# Mutating an antibody Fv against a Planctomycetia transcriptional regulator

A phenylalanine stands out from one helix of the target, a transcriptional regulator from Planctomycetia, and hydrophobic side chains of the starting antibody gather around it. None of these binders was made or assayed; all structures and binding effects are predictions.

Target sequence: MALTREFIETIKDRADKSPAFRIGLLQEAATAFVTGEPELGRILLRDFVKCTIGFEKLANELGAKSPSVKRMLSAKGNPSSNNLAAIIDILQKQEGVTLDVVTQGKPKPKRSLEKV

Starting Fv: VH: QVQLVQSGAEVQKPGASVKVSCKASGYPRNLYEVNWVRQATGQGLEWMGWMLMFVDLTGYAQKFQGRVTLTRNTSISTAYMELTSLRSEDTAVYYCATGPLFPSLVDNPFEYWGQGTLVTVSS VL: DIQLTQSPSSLSASVGDSVTITCRASQGIRSFLAWYQQRPGKVPEVLIYAASTLQSGVPSRFSGSGSGTDFTLTISSLQPEDVATYYCQKYGGDVKTFGQGTRLEIK

Predicted starting complex, target first:
């Protein structure tokens, strides 16, 4: 008798099925860094790497050792800005996207002379 | 502390539509999943679908496919459930319920529930 | 779709009794099974998740066991506040499912 399809219960299955999920997770990680929440950003990047490229391939593309990259993206990690930028660049290229930063808030004022 | 606050009770006629809102507070960066569950008077819980808040991804129970639409407005941390072509058997309390995706991004049980929204479908 | 069947549909017991409610899945769901309590007039609350893990703040008289297809909720030393309907739920993956519920009354 054929077994029923194994129940898939991990976020990795969503990542495998959905580019939107992967890209959204990467966006949230980047957003965390630019809003001053770097521990959250590192944790989200780590989860992204675990669900996608994996630490071995990422480390090879960085020219680093896998344990080093895992440490950089740990809760206690403190990667240099160069290493962090390189990691994000590799990951966005893997997804075939370019991350852009936009501002949220009021429209830029036209000129001070127009304000009262 | 996480709280879910739903919109108020609705009375609708057969054939109409209803849209229920669920505003969440206490989650960082919309890193949670909103599920919708209904319960007719004296009946059991019936799962309708899920929606992620940080990306536009949904899943629907087969029974409701084609009649339910889940949407969100992330700027106000609000999820919406719209049910169309209403019938009298759609009379129920509609709940939103959530679990976090962070950390580890693992599926979680429905830890937090809204207060429920009574939708009455009558002629 | 995976279906969950609870047994019994209802039961009546005395304060201090121990009761057992079962939940059977139509297919294996590993340990992705939760138990909820819904007291009269209240919203559901999770008691147990991952088949056997007690939610924070839930009294230790509640316990869960099982994996795969057969799951059990046990309530030892029943209290008057345990009057409720109890639901099992498969929550892992993209499709969620509730059992039909078990109504518990205190004699």
């Amino acid at each position: 008798m054929a077994l029923t399809r194994e129940f898939i219960e991990t976020i990795k299955d969503r990542a495998d099925k959905s580019p939107a999920f992967r890209i959204g997770l990467l966006q949230e990680a980047a957003t965390a860094f630019v809003t001053g929440e770097p521990e959250l950003g590192r944790i989200l990047l780590r989860d992204f790497v675990k669900c996608t490229i994996g630490f071995e391939k990422l480390a090879n593309e960085l020219g680093a050792k896998s344990p080093s990259v895992k440490r950089m993206l740990s809760a206690k990690g403190n990667p240099s800005s160069n290493n962090l930028a390189a990691i994000i660049d590799i990951l966005q290229k893997q997804e075939g996207v370019t991350l852009d930063v936009v501002t949220q808030g009021k429209p830029k004022p036209k000129r001070s002379l127009e304000k009262v | 502390q996480v709280q879910l606050v739903q919109s108020g009770a609705e009375v609708q006629k057969p054939g109409a539509s209803v849209k229920v809102s669920c505003k969440a507070s206490g989650y960082p960066r919309n890193l949670y999943e909103v599920n919708w569950v209904r319960q007719a008077t004296g009946q059991g819980l019936e799962w309708m679908g899920w929606m992620l808040m940080f990306v536009d991804l949904t899943g629907y129970a087969q029974k409701f496919q084609g009649r339910v639409t889940l949407t969100r407005n992330t700027s106000i941390s609000t999820a919406y459930m719209e049910l169309t072509s209403l019938r009298s058997e759609d009379t129920a309390v509609y709940y939103c319920a959530t679990g976090p995706l962070f950390p580890s991004l693992v599926d979680n049980p429905f830890e937090y529930w809204g207060q429920g929204t009574l939708v009455t479908v009558s002629s | 779709d995976i279906q969950l069947t609870q047994s019994p549909s209802s039961l009546s017991a005395s304060v201090g009794d121990s009761v057992t409610i079962t939940c059977r899945a139509s297919q294996g769901i590993r340990s992705f099974l939760a138990w909820y309590q819904q007291r009269p007039g209240k919203v559901p609350e999770v008691l147990i998740y991952a088949a056997s893990t007690l939610q924070s703040g839930v009294p230790s008289r509640f316990s869960g066991s099982g994996s795969g297809t057969d799951f059990t909720l046990t309530i030892s030393s029943l209290q008057p506040e345990d009057v409720a309907t109890y639901y099992c739920q498969k929550y892992g993956g993209d499709v969620k499912t509730f059992g039909q519920g078990t109504r518990l009354e205190i004699k």

Numbering is sequential along each chain. Binder residues carry VH or VL; all others belong to the target.

That phenylalanine, Phe21, meets VH Leu52, VH Phe54 and VH Leu57 of CDR-H2. Arg14 forms salt bridges with VH Glu33 and VL Asp94, and Glu37 with VH Arg29. Each variant is built on the running best, initially this Fv, and compared with it.

## VH F54D and VH L105Y

Do these mutations impair predicted binding?

Result: Yes, severely. In the running best, VH Phe54 lies against Phe21, Gly24, Leu25 and Glu28, while VH Leu105 in CDR-H3 touches Leu25. The variant cannot be placed reliably. Aspartate plausibly suits neither the hydrophobic patch nor the acidic Glu28, though the bulkier tyrosine may also contribute.

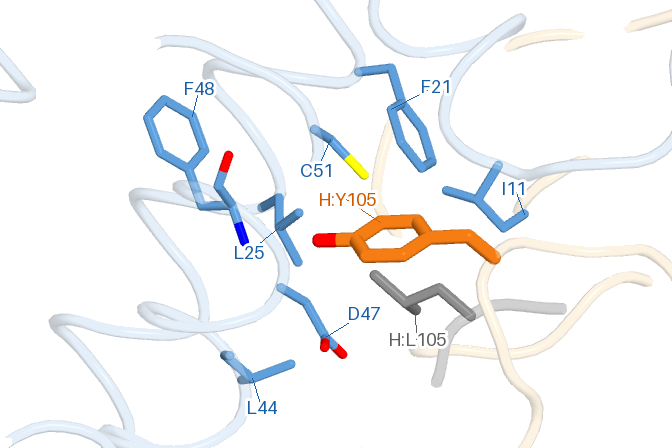
VH L105Y laid onto the earlier pose, old side chain gray and new orange, with target Phe21, Leu25, Leu44 and Asp47 among the blue residues. In every panel, a dashed line is a polar contact in that particular model; some don't hold up in repeat predictions, and the text doesn't count them.

## VH L57D and VH D107P

Is predicted binding increased, decreased or unchanged by this pair?

Result: Decreased. VH Asp57 trades packing against Phe21 for a hydrogen bond to Ser18. In CDR-H3, VH Pro107 rests on Thr10, whereas the aspartate only grazes Ile11 and Arg14. VL Asp94 gains a salt bridge to Lys17, but VH Trp50 leaves Arg14. Either mutation could be responsible.

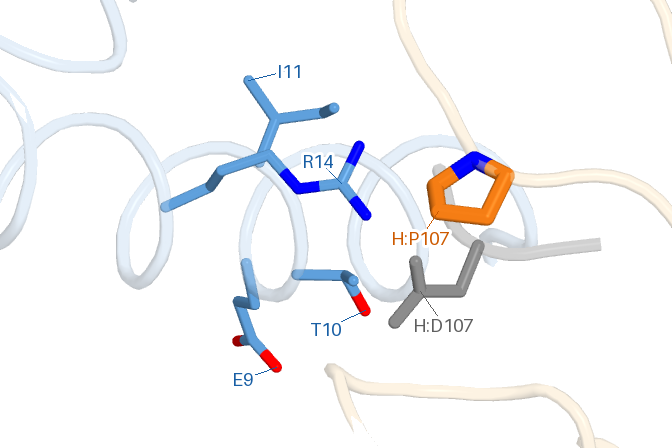
VH D107P beside target Glu9, Thr10, Ile11 and Arg14.

## VH G99Q and VL F32Y

With these mutations, is binding tightened or loosened?

Result: Tightened, according to the prediction, and both enter the running best. VL Tyr32 in CDR-L1 keeps the ring's contact with Phe7, adds Thr10 and hydrogen-bonds to the Glu6 backbone. VH Leu105 gains a backbone hydrogen bond to Asp47. The added hydroxyl is an attractive explanation, but VH Gln99, which like the glycine has no lasting target contact, could help by shaping CDR-H3.

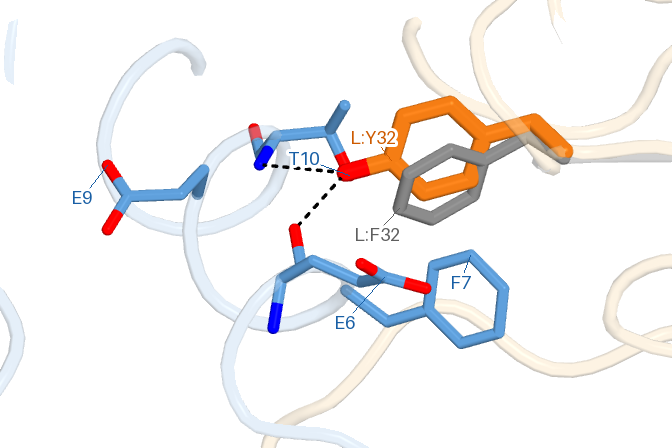
VL F32Y with target Glu6, Phe7, Glu9 and Thr10, the old binder laid onto the new pose.

## VH F54P and VH P103G

Would these mutations strengthen the binder's grip?

Result: No, the predicted grip is much weaker, and no dependable pose emerges. The variant removes the VH Phe54 ring from Phe21 and Leu25 and replaces VH Pro103, whose backbone hydrogen-bonds to Arg46. Proline restricts a backbone and glycine frees it, so altered loop shapes may compound the lost packing.

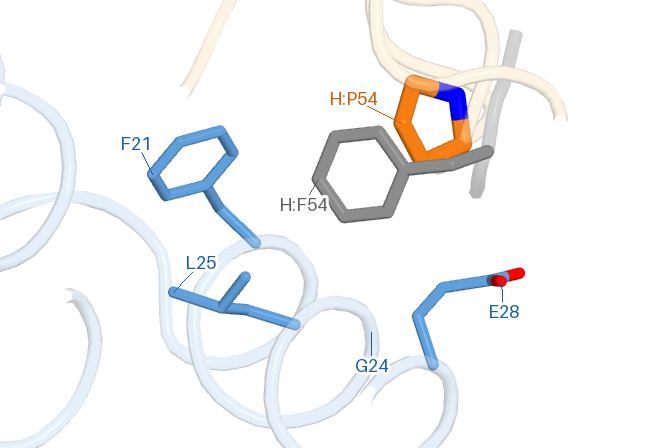
VH F54P with target Phe21, Gly24, Leu25 and Glu28.

## VH L31V, VH L57W and VL Y32P

Is this variant going to bind the target worse?

Result: Yes, it is predicted to. VH Val31 in CDR-H1 keeps Leu44 and adds Glu28, and VH Trp57 reaches beyond Phe21 to Arg14 and Ser18. VL Pro32, however, forfeits the tyrosine's hold on Glu6, Phe7 and Thr10. The pose shifts, and VH Leu105 loses Leu25 and Asp47. These losses apparently outweigh the extra packing.

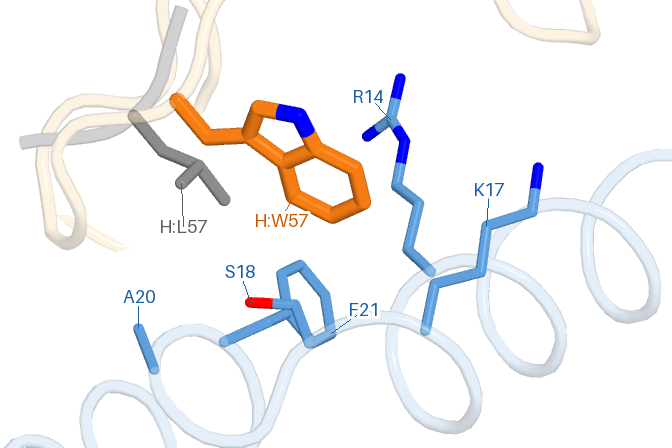
VH L57W near target Arg14, Ser18 and Phe21.

## VH L52E

Does VH L52E impair binding?

Result: Yes, predicted binding falls sharply. VH Glu52 still touches Phe21 and even forms a salt bridge with Arg14. Yet the binder moves, taking VH Phe102 off Leu40 and VH Leu105 away from Leu25 and Asp47. Stripping water from a carboxylate beside an aromatic ring probably costs more than the salt bridge repays.

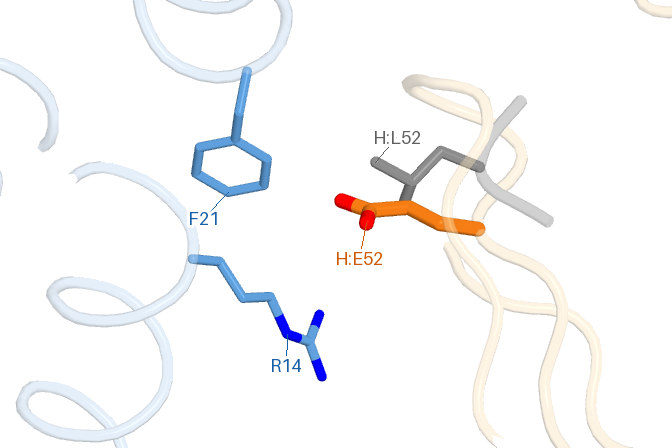
VH L52E with target Arg14 and Phe21.

## VH S104D

How should the effect on binding be classified: increased, decreased or unchanged?

Result: Increased, as computed, so VH S104D is carried forward. The CDR-H3 serine only brushes Arg46 and Asp47; aspartate forms a salt bridge with Arg46, although it also sits near the negative Asp47. In the shifted pose, VH Arg29 hydrogen-bonds to Thr35 and VH Asp107 to the Thr10 backbone. The gains seem to exceed the repulsion.

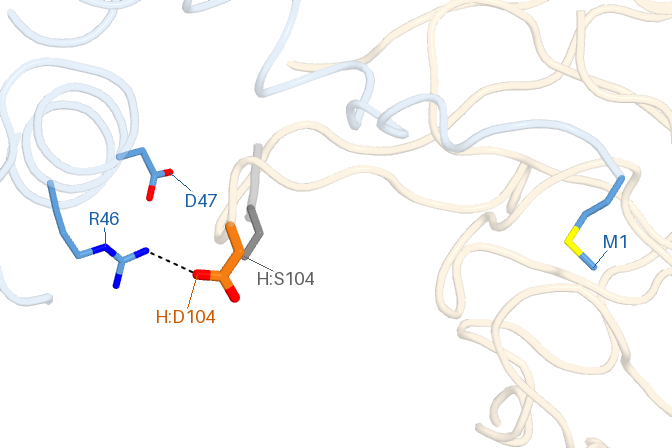
VH S104D with target Met1, Arg46 and Asp47.

## VH L57E, VH D107P and VL Y91F

Does this combination tighten or loosen binding?

Result: It loosens modelled binding. VH Glu57 exchanges Phe21 packing for a hydrogen bond to Ser18. VH Pro107 lies against Leu3 and Phe7, giving up the aspartate's hydrogen bonds to the backbone of Thr10 and Ile11, a plausible cost. In CDR-L3, VL Phe91 skims Leu3 where tyrosine skims Thr10. As the pose shifts, VL Gly93 also loses its hydrogen bond to Thr10.

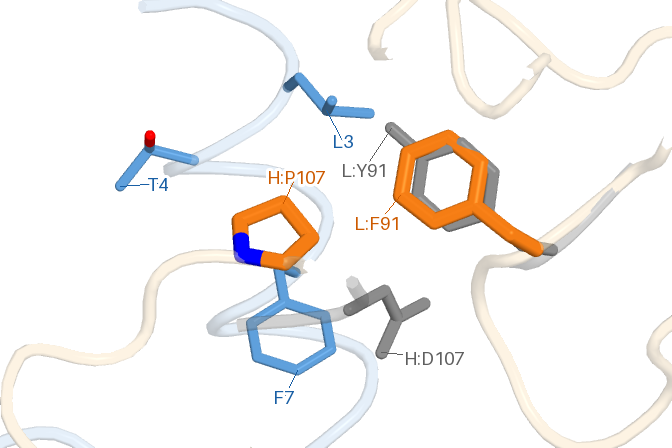
VH D107P and VL Y91F with target Leu3, Thr4 and Phe7, the old binder laid onto the new pose.

## VL G28Y

Would VL G28Y strengthen the hold on the target?

Result: No, it weakens the predicted hold. This CDR-L1 position stays peripheral, glycine grazing Phe7 and tyrosine Thr4. VL Arg30 gains a salt bridge to Glu6, but VL Ile29 leaves Phe7 and VH Asp107 loses its bond to Thr10. Glycine may permit a loop shape that tyrosine disfavors.

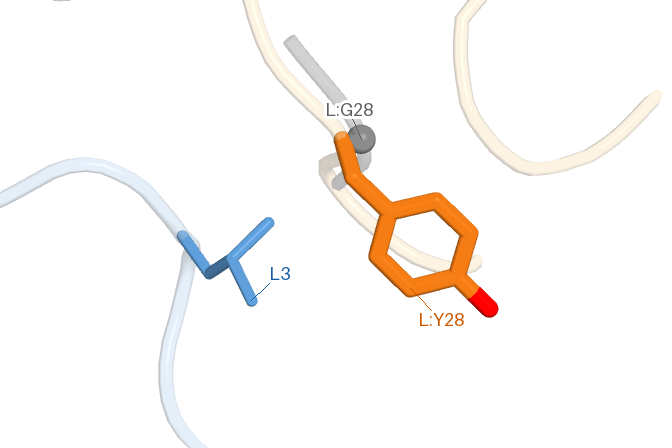
VL G28Y with target Leu3, the old binder laid onto the new pose.

## VH F54R

Is the VH F54R variant expected to bind worse?

Result: Yes, far worse, with no trustworthy pose. This mutation isolates the residue covering Phe21, Gly24, Leu25 and Glu28. Arginine could in principle pair with Glu28, but a flexible, charged side chain appears a poor substitute for a ring lying over the space beside Gly24.

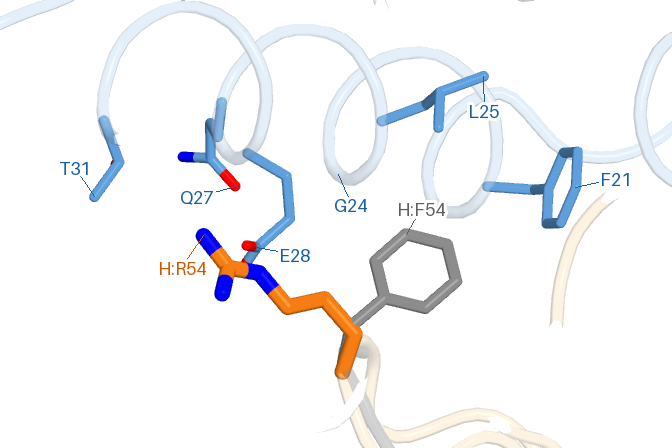
VH F54R laid onto the earlier pose, near target Phe21, Gly24, Leu25 and Glu28.

## VH L31Y, VH E33W and VH V55L

Do these mutations impair binding?

Result: Yes, greatly, in the prediction. In the running best, VH Leu31 contacts Leu40 and Leu44, VH Glu33 pairs with Arg14, and VH Val55 just reaches Ala20. All three side chains grow and the acid disappears. Crowding and a lost salt bridge are reasonable suspects, but the variant's placement is too uncertain to tell.

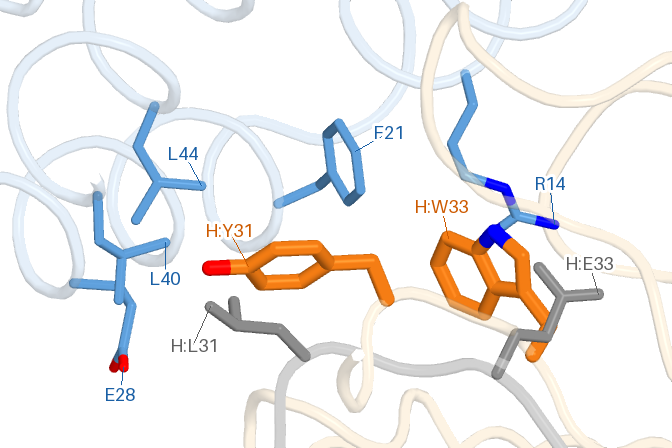
VH L31Y and VH E33W with target Arg14, Phe21, Glu28, Leu40 and Leu44.

## VH L57V and VL G93T

Is binding increased, decreased or unchanged with this pair?

Result: Decreased, as modelled. The shorter VH Val57 loses Phe21 and hardly reaches Ser18, while VL Thr93 in CDR-L3 lacks the glycine's backbone hydrogen bond to Thr10. The pose changes, moving VH Phe102 from Leu40 and Ile43 to Leu25 and Leu44. Neither new residue replaces the contact it surrenders.

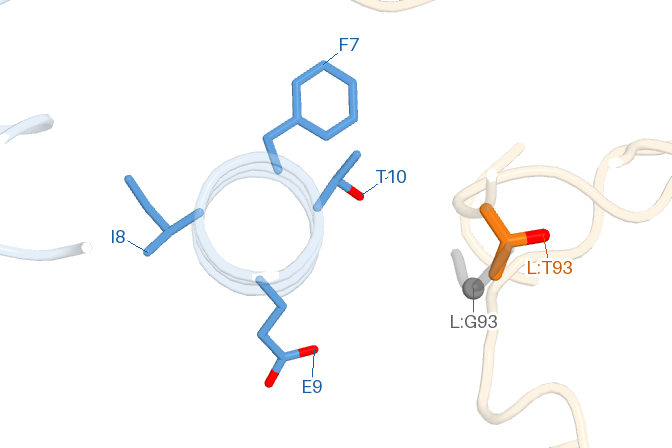
VL G93T with target Phe7, Ile8, Glu9 and Thr10.

## VH L57E, VH F110G and VL Y91F

With these mutations, is binding tightened or loosened?

Result: Tightened, by prediction, and all three join the running best. VH Glu57 again swaps Phe21 for Ser18, while VL Phe91 now packs against Glu6 and Thr10. The binder resettles, bringing VH Leu101 onto Phe21 and VH Phe102 onto Ile11, while VH Trp50 leaves Arg14.

VH position 110 has no persistent target contact before or after. Still, the other two mutations fare worse when combined with VH D107P instead, suggesting that glycine lets CDR-H3 rearrange, that keeping VH Asp107 matters, or both.

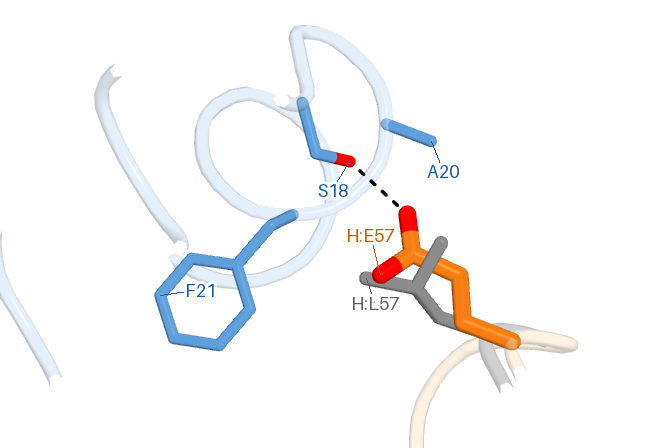
VH L57E with target Ser18, Ala20 and Phe21.

## VH L52I and VL K96N

Would this pair strengthen the binder's grip?

Result: No, the computed grip weakens. VH Ile52 contacts Arg14 and Phe21 just as leucine does, and VL Asn96 removes a positive CDR-L3 charge near Arg14, so the local contacts do not explain the decline. It may arise elsewhere, as VL Tyr32 and VL Phe91 lose Glu6 and VL Ala50 loses Thr4.

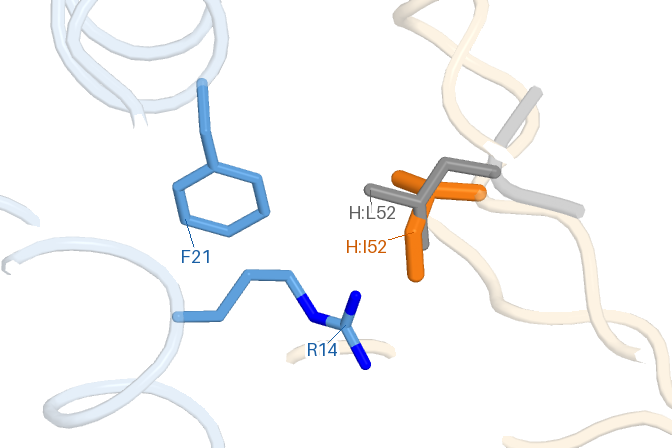
VH L52I with target Arg14 and Phe21.

## VL Q55Y

Is the VL Q55Y variant going to bind worse?

Result: No, it is predicted to bind about equally, and the running best stands. Glutamine at this CDR-L2 position brushes Met1 and Ala2, and tyrosine only Met1. VH Leu101 picks up Ile11 and VH Pro109 picks up Met1, without evident benefit.

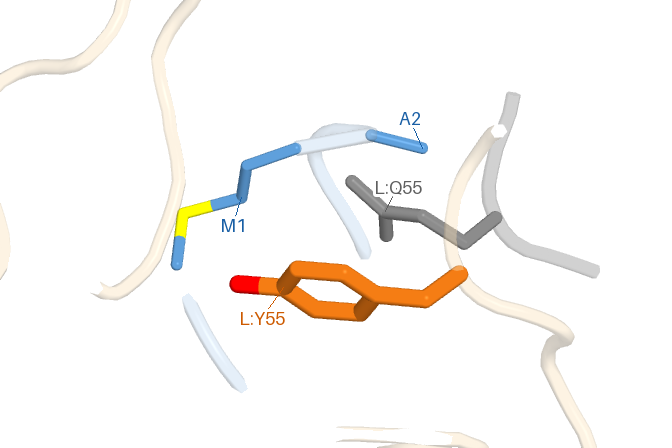
VL Q55Y with target Met1 and Ala2.

## VH E33D and VH F54N

Do these mutations impair binding to the target?

Result: Yes, predicted binding is impaired. VH Asp33 preserves the salt bridge to Arg14 despite its shorter reach. The small, polar VH Asn54 loses Phe21 and merely skirts Gly24, Leu25 and Glu28. The missing ring is the likelier cause, although this variant does not separate the two mutations.

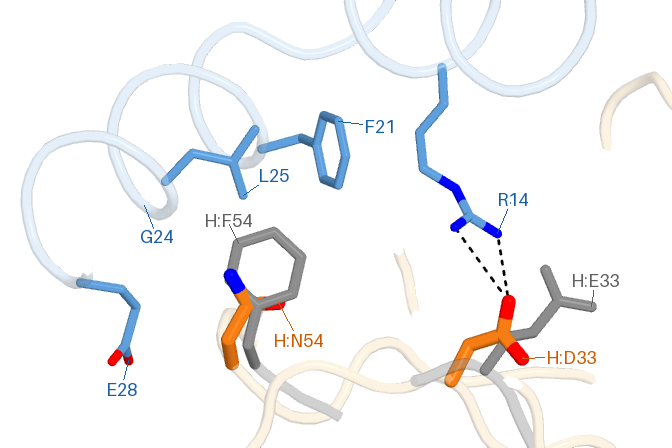
VH F54N and VH E33D with target Arg14, Phe21, Gly24, Leu25 and Glu28.

## VH D104S and VH G110F

Do these reversions leave binding increased, decreased or unchanged?

Result: Decreased, by a large predicted margin, so neither is kept. VH Ser104 escapes the like charge of Asp47 but makes only glancing contacts, and VH Phe110, like the glycine, has no steady target partner. VH Phe102 loses Cys51, VL Tyr32 its hydrogen bond to Glu9, and VL Phe91 its contact with Glu6. An indirect effect through CDR-H3 shape is plausible.

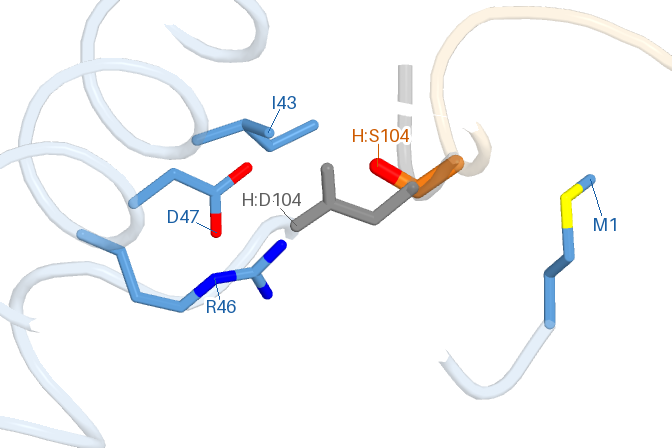
VH D104S with target Met1, Ile43, Arg46 and Asp47.

## What this target wants from a binder

The overall best carries VH L57E, G99Q, S104D and F110G with VL F32Y and Y91F. It is predicted to bind far better than the starting Fv, through a confidently modelled interface.

Final Fv: VH: QVQLVQSGAEVQKPGASVKVSCKASGYPRNLYEVNWVRQATGQGLEWMGWMLMFVDETGYAQKFQGRVTLTRNTSISTAYMELTSLRSEDTAVYYCATQPLFPDLVDNPGEYWGQGTLVTVSS VL: DIQLTQSPSSLSASVGDSVTITCRASQGIRSYLAWYQQRPGKVPEVLIYAASTLQSGVPSRFSGSGSGTDFTLTISSLQPEDVATYYCQKFGGDVKTFGQGTRLEIK

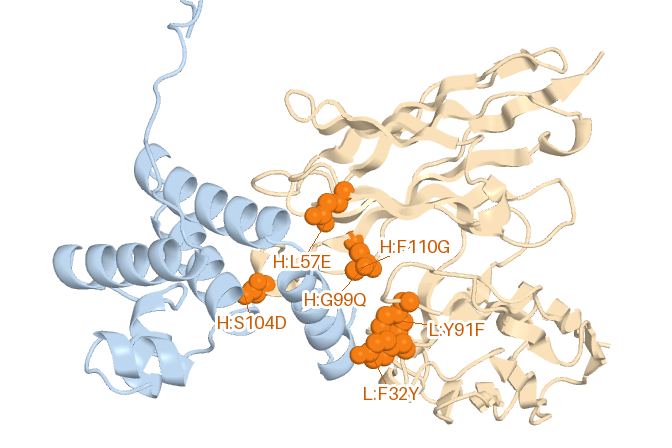
The whole final complex, target pale blue and binder pale orange, with side chains that differ from the start as orange spheres.

The predictions favor hydrophobic cover for Phe21, Gly24 and Leu25, supplied by VH Phe54 and VH Leu52 together with VH Leu101 and VH Phe102. VH Leu31 and VH Leu105 extend that cover to Leu44. Polar partners surround it: VH Glu33 for Arg14, VH Arg29 for Thr35 and Glu37, and VH Glu57 for Ser18, although an acid there succeeds in only one combination. The aromatic VL Tyr32 and VL Phe91 lie against Glu6 and Thr10, with the tyrosine also hydrogen-bonding to Glu9.

In CDR-H3, the predictions favor VH Asp104 alongside VH Gly110, even though the final pose lacks the Arg46 salt bridge. They argue against replacing VH Phe54 or putting glutamate at VH position 52, and against tyrosine in place of VL Gly28. Prolines at VH position 107 or VL position 32, and joint enlargement of VH positions 31, 33 and 55, also accompany weaker predicted binding, though those mutations are seen only in combinations.